# Side-chain replacements in a nanobody against an NleG effector

The target is a T3SS effector NleG family protein from Escherichia.

Target sequence: ENMELLSNYQLEELLDKIEVCAFNVEHAQLQVPESLRTCPVTLCEPEDGVFMRNSMNSNVCMLYDKMALIYLVKARAAHPLSRESIAVSMIVGRDNCAFDSDRGNFVLKN

Starting nanobody, numbered sequentially: EVQLVESGGGVVQPGRSLRLSCAASGFLLSDHLMHWVRQAPGKGLEWIGNIFFGGVTIYNPSLKSLVTISRDDSTNTLYLQMNSLRAEDTAIYYCAKAPRVTGDELGKIPVDYWGKGTLVTVSS

Here is the predicted structure of the unmutated complex.
Amino acid sequence: ENMELLSNYQLEELLDKIEVCAFNVEHAQLQVPESLRTCPVTLCEPEDGVFMRNSMNSNVCMLYDKMALIYLVKARAAHPLSRESIAVSMIVGRDNCAFDSDRGNFVLKN
Amino acid sequence: EVQLVESGGGVVQPGRSLRLSCAASGFLLSDHLMHWVRQAPGKGLEWIGNIFFGGVTIYNPSLKSLVTISRDDSTNTLYLQMNSLRAEDTAIYYCAKAPRVTGDELGKIPVDYWGKGTLVTVSS
Repeated sequence: ENMELLSNYQLEELLDKIEVCAFNVEHAQLQVPESLRTCPVTLCEPEDGVFMRNSMNSNVCMLYDKMALIYLVKARAAHPLSRESIAVSMIVGRDNCAFDSDRGNFVLKN
Repeated sequence: EVQLVESGGGVVQPGRSLRLSCAASGFLLSDHLMHWVRQAPGKGLEWIGNIFFGGVTIYNPSLKSLVTISRDDSTNTLYLQMNSLRAEDTAIYYCAKAPRVTGDELGKIPVDYWGKGTLVTVSS
């Protein structure tokens, strides 16, 4: 029971972080190659997007479709790229990532 | 060597069903996110849906009532079941493999390997 309650609490925290970090992709006017505006889950440019780190140890982020990410989290699916459990620390706010032209990726700001 | 070979395409009457196959070699389907994508004549690519390594599926909302994606891990084969086919479903159908990413890797793209495609023609 305590393990079930902790799991549900962690799920709600993750969903709340996704809602807080989500942004309208068109309004953000991301000046990056099209491939970086494409969600790796839906293969489409999201209307509402969320940055998620590629892994717990990665400073590289990709743009995900908000609703697809919510679905994966509710289904308790693993991270689509790294296979890790999706953690709150992987969900990153729009202002905390920037395109790094030398690396060709979105990266966490220091 | 990674290869993806689609099959099962052909001419089919409207209202009928069709199952497409994608035989994979060089990797395990169960370890990767896999997609089905189609391209109708004169049009761009349209994402159909995917299947995750754990079996969770997500579909293009406009197609979700008409398609089912599944896989058989023992034969390393991905499937696309299409029902109630319409003329606008005429397209080349591709299976696609997503890359696996670790650490601070660069240049991430949503798909690293595409199949050759299989043509489906819905015609009376």

All structures and binding outcomes here are computed predictions, with nothing measured in an assay.

## Step 1: Arg100 to Trp

What does tryptophan in place of Arg100 do in the binder's CDR3?

Prediction: It should be harmless. Tryptophan still rests against target Arg83, and removing the like-charge pairing brings no evident benefit. The starting design remains the template, the best design so far.

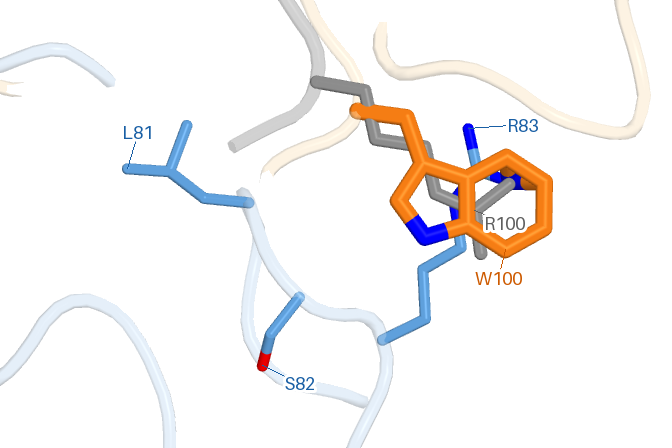
Tryptophan (orange) in place of Arg100 (gray), beside target Leu81, Ser82 and Arg83 (blue). Each close-up shows one of several predicted models, with close polar atoms joined by dashes; the description keeps to bonds found in a majority of the models.

## Step 2: Ile58 to Thr, Asp104 to Glu

What about threonine in place of Ile58 in CDR2, with glutamate in place of Asp104 in CDR3?

Prediction: The pair is expected to reduce affinity and is dropped. Threonine keeps target Tyr71 but loses Leu72. The longer glutamate forfeits hydrogen bonds to target Ser58 and Asn59, plus contact with Val60. Either replacement could be responsible.

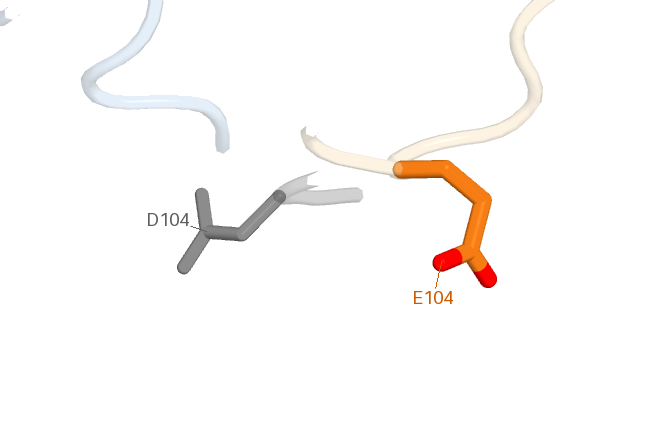
Glutamate in place of Asp104, with the old binder overlaid on the new pose.

## Step 3: Phe53 to Gln

How does CDR2 take glutamine in place of Phe53?

Prediction: Expected affinity holds steady, and the template stays. Glutamine keeps target Arg83 but loses Ala78 and Pro80, suggesting those ring contacts are dispensable.

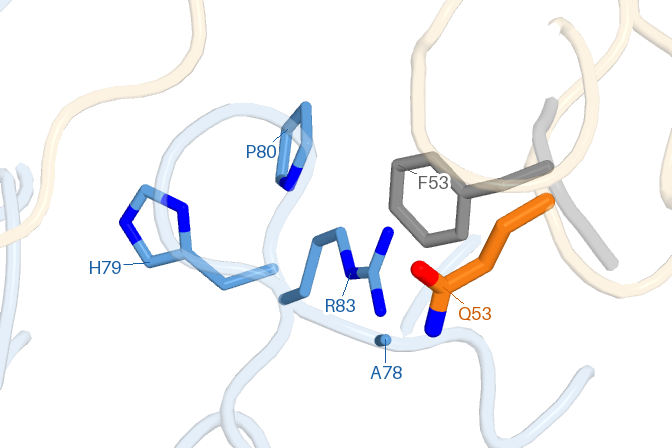
Glutamine in place of Phe53, near target Ala78, Pro80 and Arg83.

## Step 4: Asp31 and His32 to Trp

What happens in CDR1 with tryptophan in place of both Asp31 and His32?

Prediction: The pair is predicted to be harmless and is not kept. Position 31 bonds to target Arg83 through its backbone, which tryptophan also supplies. Position 32 only grazes that arginine either way.

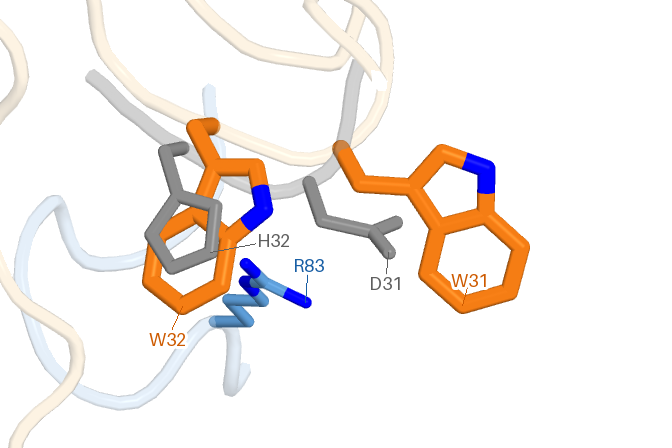
Tryptophans in place of Asp31 and His32, beside target Arg83.

## Step 5: Leu106 to Val

Does valine in place of Leu106 in CDR3 matter?

Prediction: No change in affinity is expected, so leucine stays. Neither side chain makes lasting contact with the target in this template.

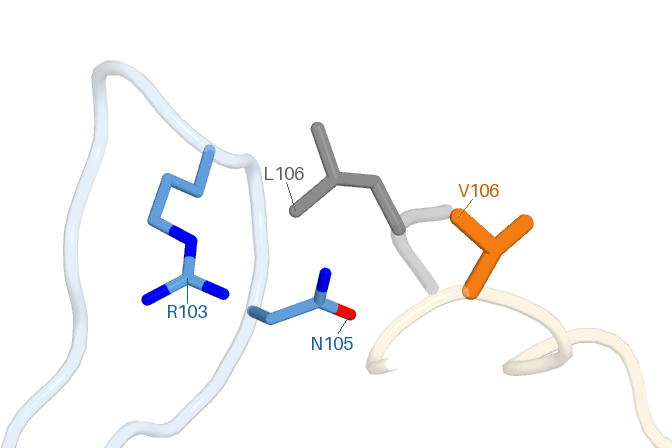
Valine in place of Leu106, with target Arg103 and Asn105.

## Step 6: His35 to Gln, Arg100 to Asp

What follows from glutamine in place of His35 in CDR1 and aspartate in place of Arg100?

Prediction: Together they are predicted to be neutral, leaving the template unchanged. Glutamine retains target Leu43 and hydrogen-bonds to the Pro40 backbone, while aspartate forms a salt bridge with target Arg83. Packing is both gained and lost elsewhere, and the contacts do not explain why the new bonds bring nothing.

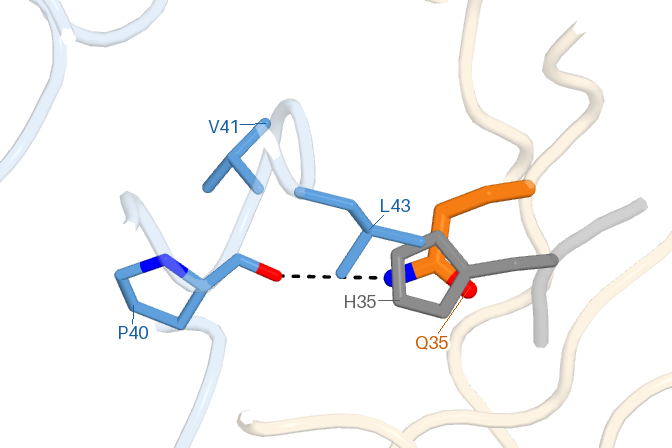
Glutamine in place of His35, near target Pro40, Val41 and Leu43.

## Step 7: Phe53 to Ala, Arg100 to Tyr

How do alanine in place of Phe53 and tyrosine in place of Arg100 fare?

Prediction: They are expected to enhance affinity, and both enter the template. Alanine gives up target Ala78, Pro80 and Arg83, while uncharged tyrosine covers target Ser82 as well as Arg83. Binder Pro99 also meets target Leu81. Neither replacement can be credited alone.

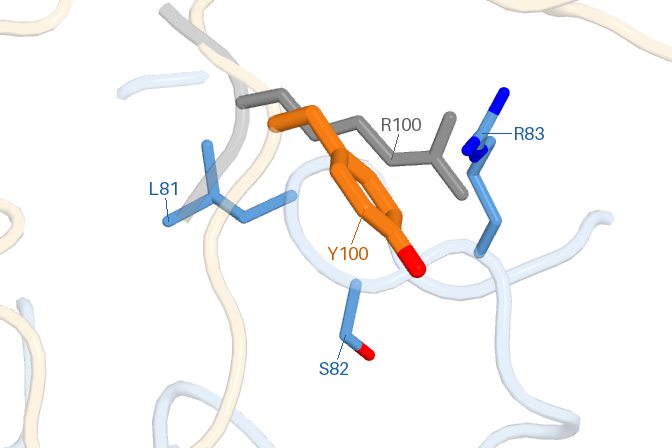
Tyrosine in place of Arg100, beside target Leu81, Ser82 and Arg83.

## Step 8: Phe52 to Leu

What does leucine in place of Phe52 do in CDR2?

Prediction: It is predicted to be helpful and is carried forward. Leucine keeps target Leu72 and Pro80 but leaves Val41, which the binder's framework Trp47 picks up. Binder Ala53 now reaches target Arg83. A smaller hydrophobic side chain may let its neighbors settle closer.

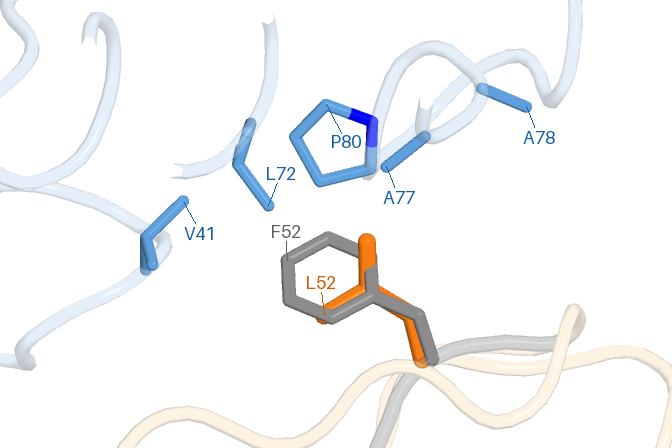
Leucine in place of Phe52, among target Val41, Leu72 and Pro80.

## Step 9: Ile58 to Met, Ile109 to Asn

What about methionine in place of Ile58, with asparagine in place of Ile109 in CDR3?

Prediction: Expected affinity rises, and the template takes both. Long, flexible methionine adds target Val41 and Ala68 to Tyr71 and Leu72, whereas position 109 only brushes target Ser35 before and after. Fuller hydrophobic packing is the likelier cause, though it is not isolated.

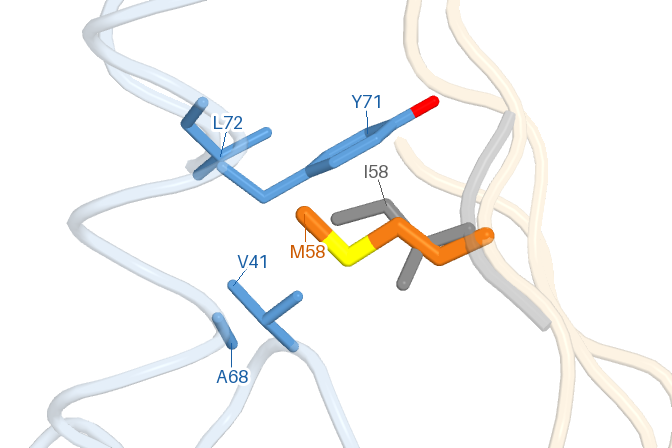
Methionine in place of Ile58, among target Val41, Ala68, Tyr71 and Leu72.

## Step 10: Leu52 to Phe, Tyr100 to Gln

What comes of phenylalanine in place of Leu52 and glutamine in place of Tyr100?

Prediction: This combination is predicted to be harmful and is discarded. Phenylalanine regains target Val41, while glutamine keeps target Arg83 but loses Ser82. Step 8 points to the ring at 52, although glutamine may contribute.

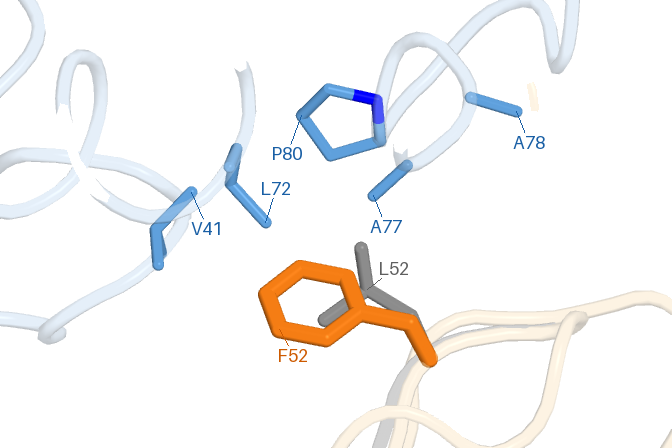
Phenylalanine in place of Leu52, among target Val41, Leu72 and Pro80.

## Step 11: Pro99 to Val

How does CDR3 respond to valine in place of Pro99?

Prediction: Modelled affinity is about the same, so proline stays. Valine sits more fully against target Leu81, but binder Pro110 loses target Ser35 and Thr38, perhaps an even trade.

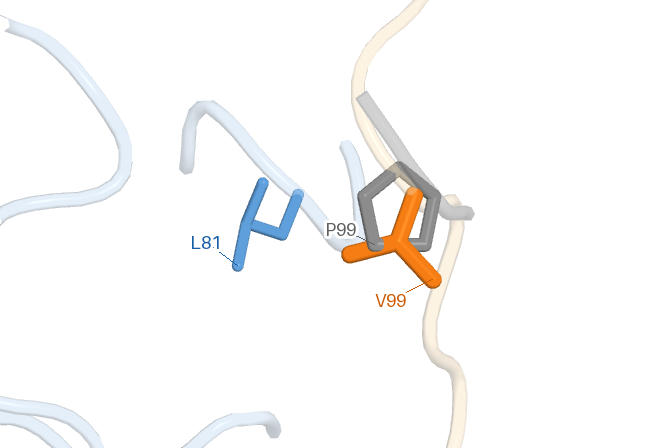
Valine in place of Pro99, beside target Leu81.

## Step 12: His35 to Met, Met58 to Val

What happens with methionine in place of His35 and valine in place of Met58?

Prediction: They are expected to reduce affinity sharply, and neither is kept. In this template, histidine hydrogen-bonds to the target's Pro40 backbone and touches Val41 and Leu43; nonpolar methionine retains only Leu43. The short valine keeps target Tyr71 but loses Val41, Ala68 and Leu72. Weakening both contacts around Val41 together may explain the large drop.

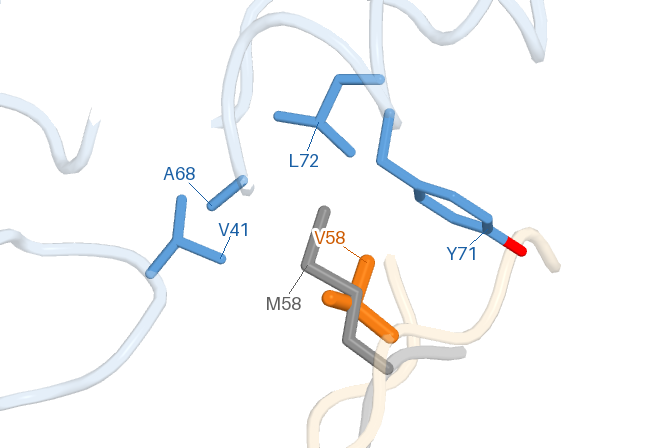
Valine in place of Met58, with target Val41, Ala68, Tyr71 and Leu72.

## Step 13: Tyr100 to Asn, Pro110 to Val

Do asparagine in place of Tyr100 and valine in place of Pro110, both in CDR3, matter?

Prediction: The pair is predicted to be harmless, and the template stands. Asparagine only skims target Leu81 and Arg83, suggesting tyrosine's packing is not essential. Valine loses target Ser35 but preserves Thr38, Pro40 and Leu43.

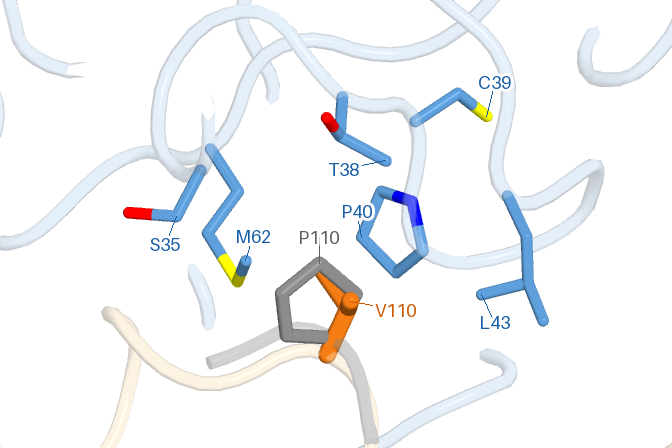
Valine in place of Pro110, near target Ser35, Thr38, Pro40 and Leu43.

## Step 14: Tyr100 to Phe, Gly107 to Val

What do phenylalanine in place of Tyr100 and valine in place of Gly107 do in CDR3?

Prediction: They are predicted to be helpful and join the template. Phenylalanine keeps target Ser82 and Arg83. Where glycine hardly met target Asn105, valine hydrogen-bonds to it through its own backbone and lies against target Met62. This new foothold plausibly outweighs losses elsewhere, including binder Gly103's bond to target Ser58, but valine is not tested alone.

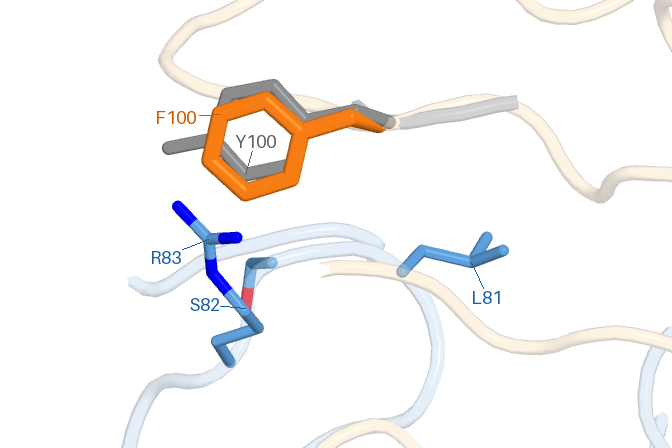
Phenylalanine in place of Tyr100, beside target Leu81, Ser82 and Arg83.

## Step 15: Phe100 to Tyr, Lys108 to Glu

What about tyrosine in place of Phe100, with glutamate in place of Lys108 in CDR3?

Prediction: No shift in affinity is expected, and neither is adopted. Tyrosine adds a hydrogen bond to target Arg83. Glutamate loses target Gly104, but its backbone bond to target Ser35 survives the charge reversal.

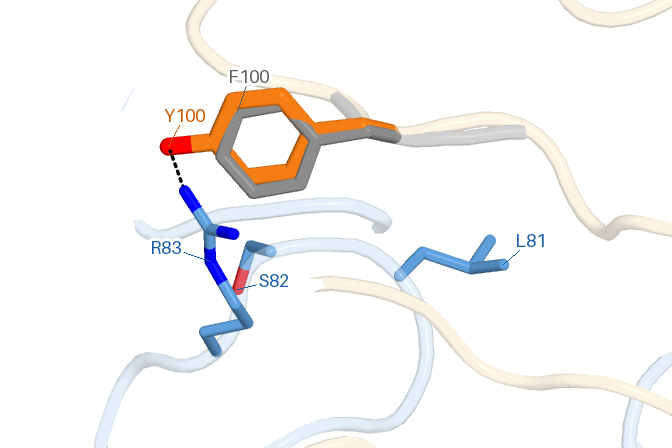
Tyrosine in place of Phe100, beside target Leu81, Ser82 and Arg83.

## Step 16: Phe100 to Val, Asp104 to Asn

How do valine in place of Phe100 and asparagine in place of Asp104 fare?

Prediction: Their computed effect is neutral, so the template holds. Valine gives up close packing with target Ser82 and Arg83. Asparagine loses a salt bridge to target Arg103 but keeps hydrogen bonds to Ser58 and Asn59, so length may matter more than charge here.

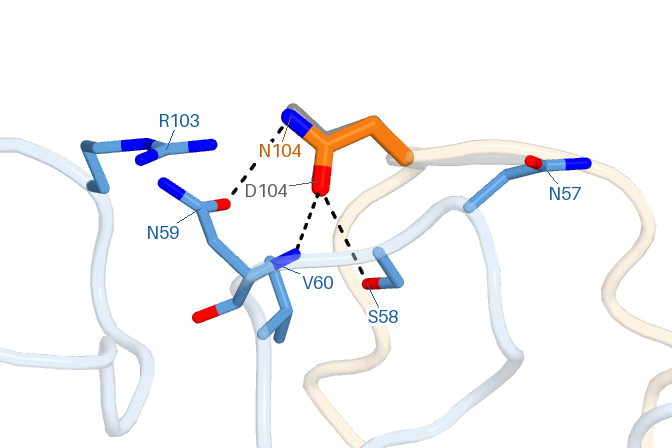
Asparagine in place of Asp104, near target Ser58, Asn59 and Arg103.

## Step 17: Leu52 to Ile, Leu106 to Thr

What follows from isoleucine in place of Leu52 and threonine in place of Leu106?

Prediction: The pair is predicted to be harmless, and both leucines stay. Isoleucine trades target Leu72 for Ala77, another nonpolar contact. Threonine lies against target Arg103 and Asn105, as Leu106 does in this template.

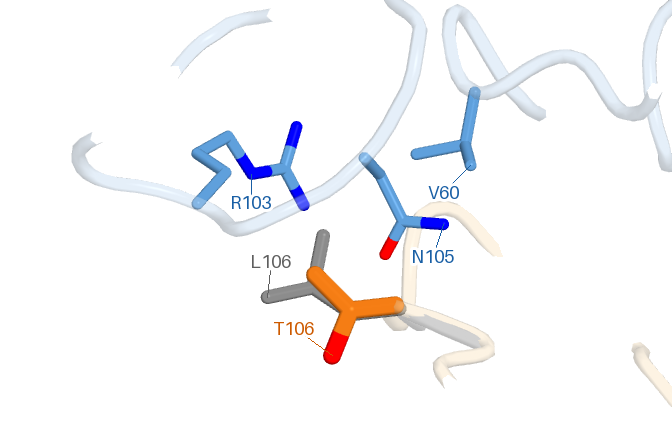
Threonine in place of Leu106, near target Val60, Arg103 and Asn105.

## What this target wants

The best design comes from step 14 and carries Leu52, Ala53, Met58, Phe100, Val107 and Asn109. It is predicted to bind far better than the start, with a confidently modelled interface.

Final sequence: EVQLVESGGGVVQPGRSLRLSCAASGFLLSDHLMHWVRQAPGKGLEWIGNILAGGVTMYNPSLKSLVTISRDDSTNTLYLQMNSLRAEDTAIYYCAKAPFVTGDELVKNPVDYWGKGTLVTVSS

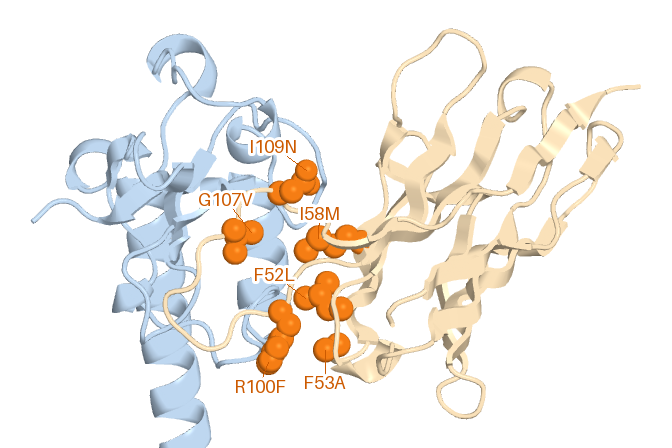
The final complex, target pale blue and binder pale orange, with side chains that differ from the start as orange spheres.

The predictions favor hydrophobic side chains sized to the target's patch of Val41, Ala68, Tyr71 and Leu72: a long methionine at binder position 58, and leucine or isoleucine at 52. Alongside, binder His35 and Asn50 hydrogen-bond to the target backbone, while binder Trp47, Pro110 and Val111 cover target Leu43.

In CDR3, they favor a short hydrogen-bonding side chain at 104 and, probably, valine at 107 against target Met62. Binder Val101 pairs backbone to backbone with target Leu81. Position 100 accepts varied chemistry, and extra polar bonds from it to target Arg83 show no clear benefit.

The predictions argue against phenylalanine at 52. They also disfavor threonine or valine at 58, methionine at 35 and glutamate at 104, though each of these appears only in a paired replacement.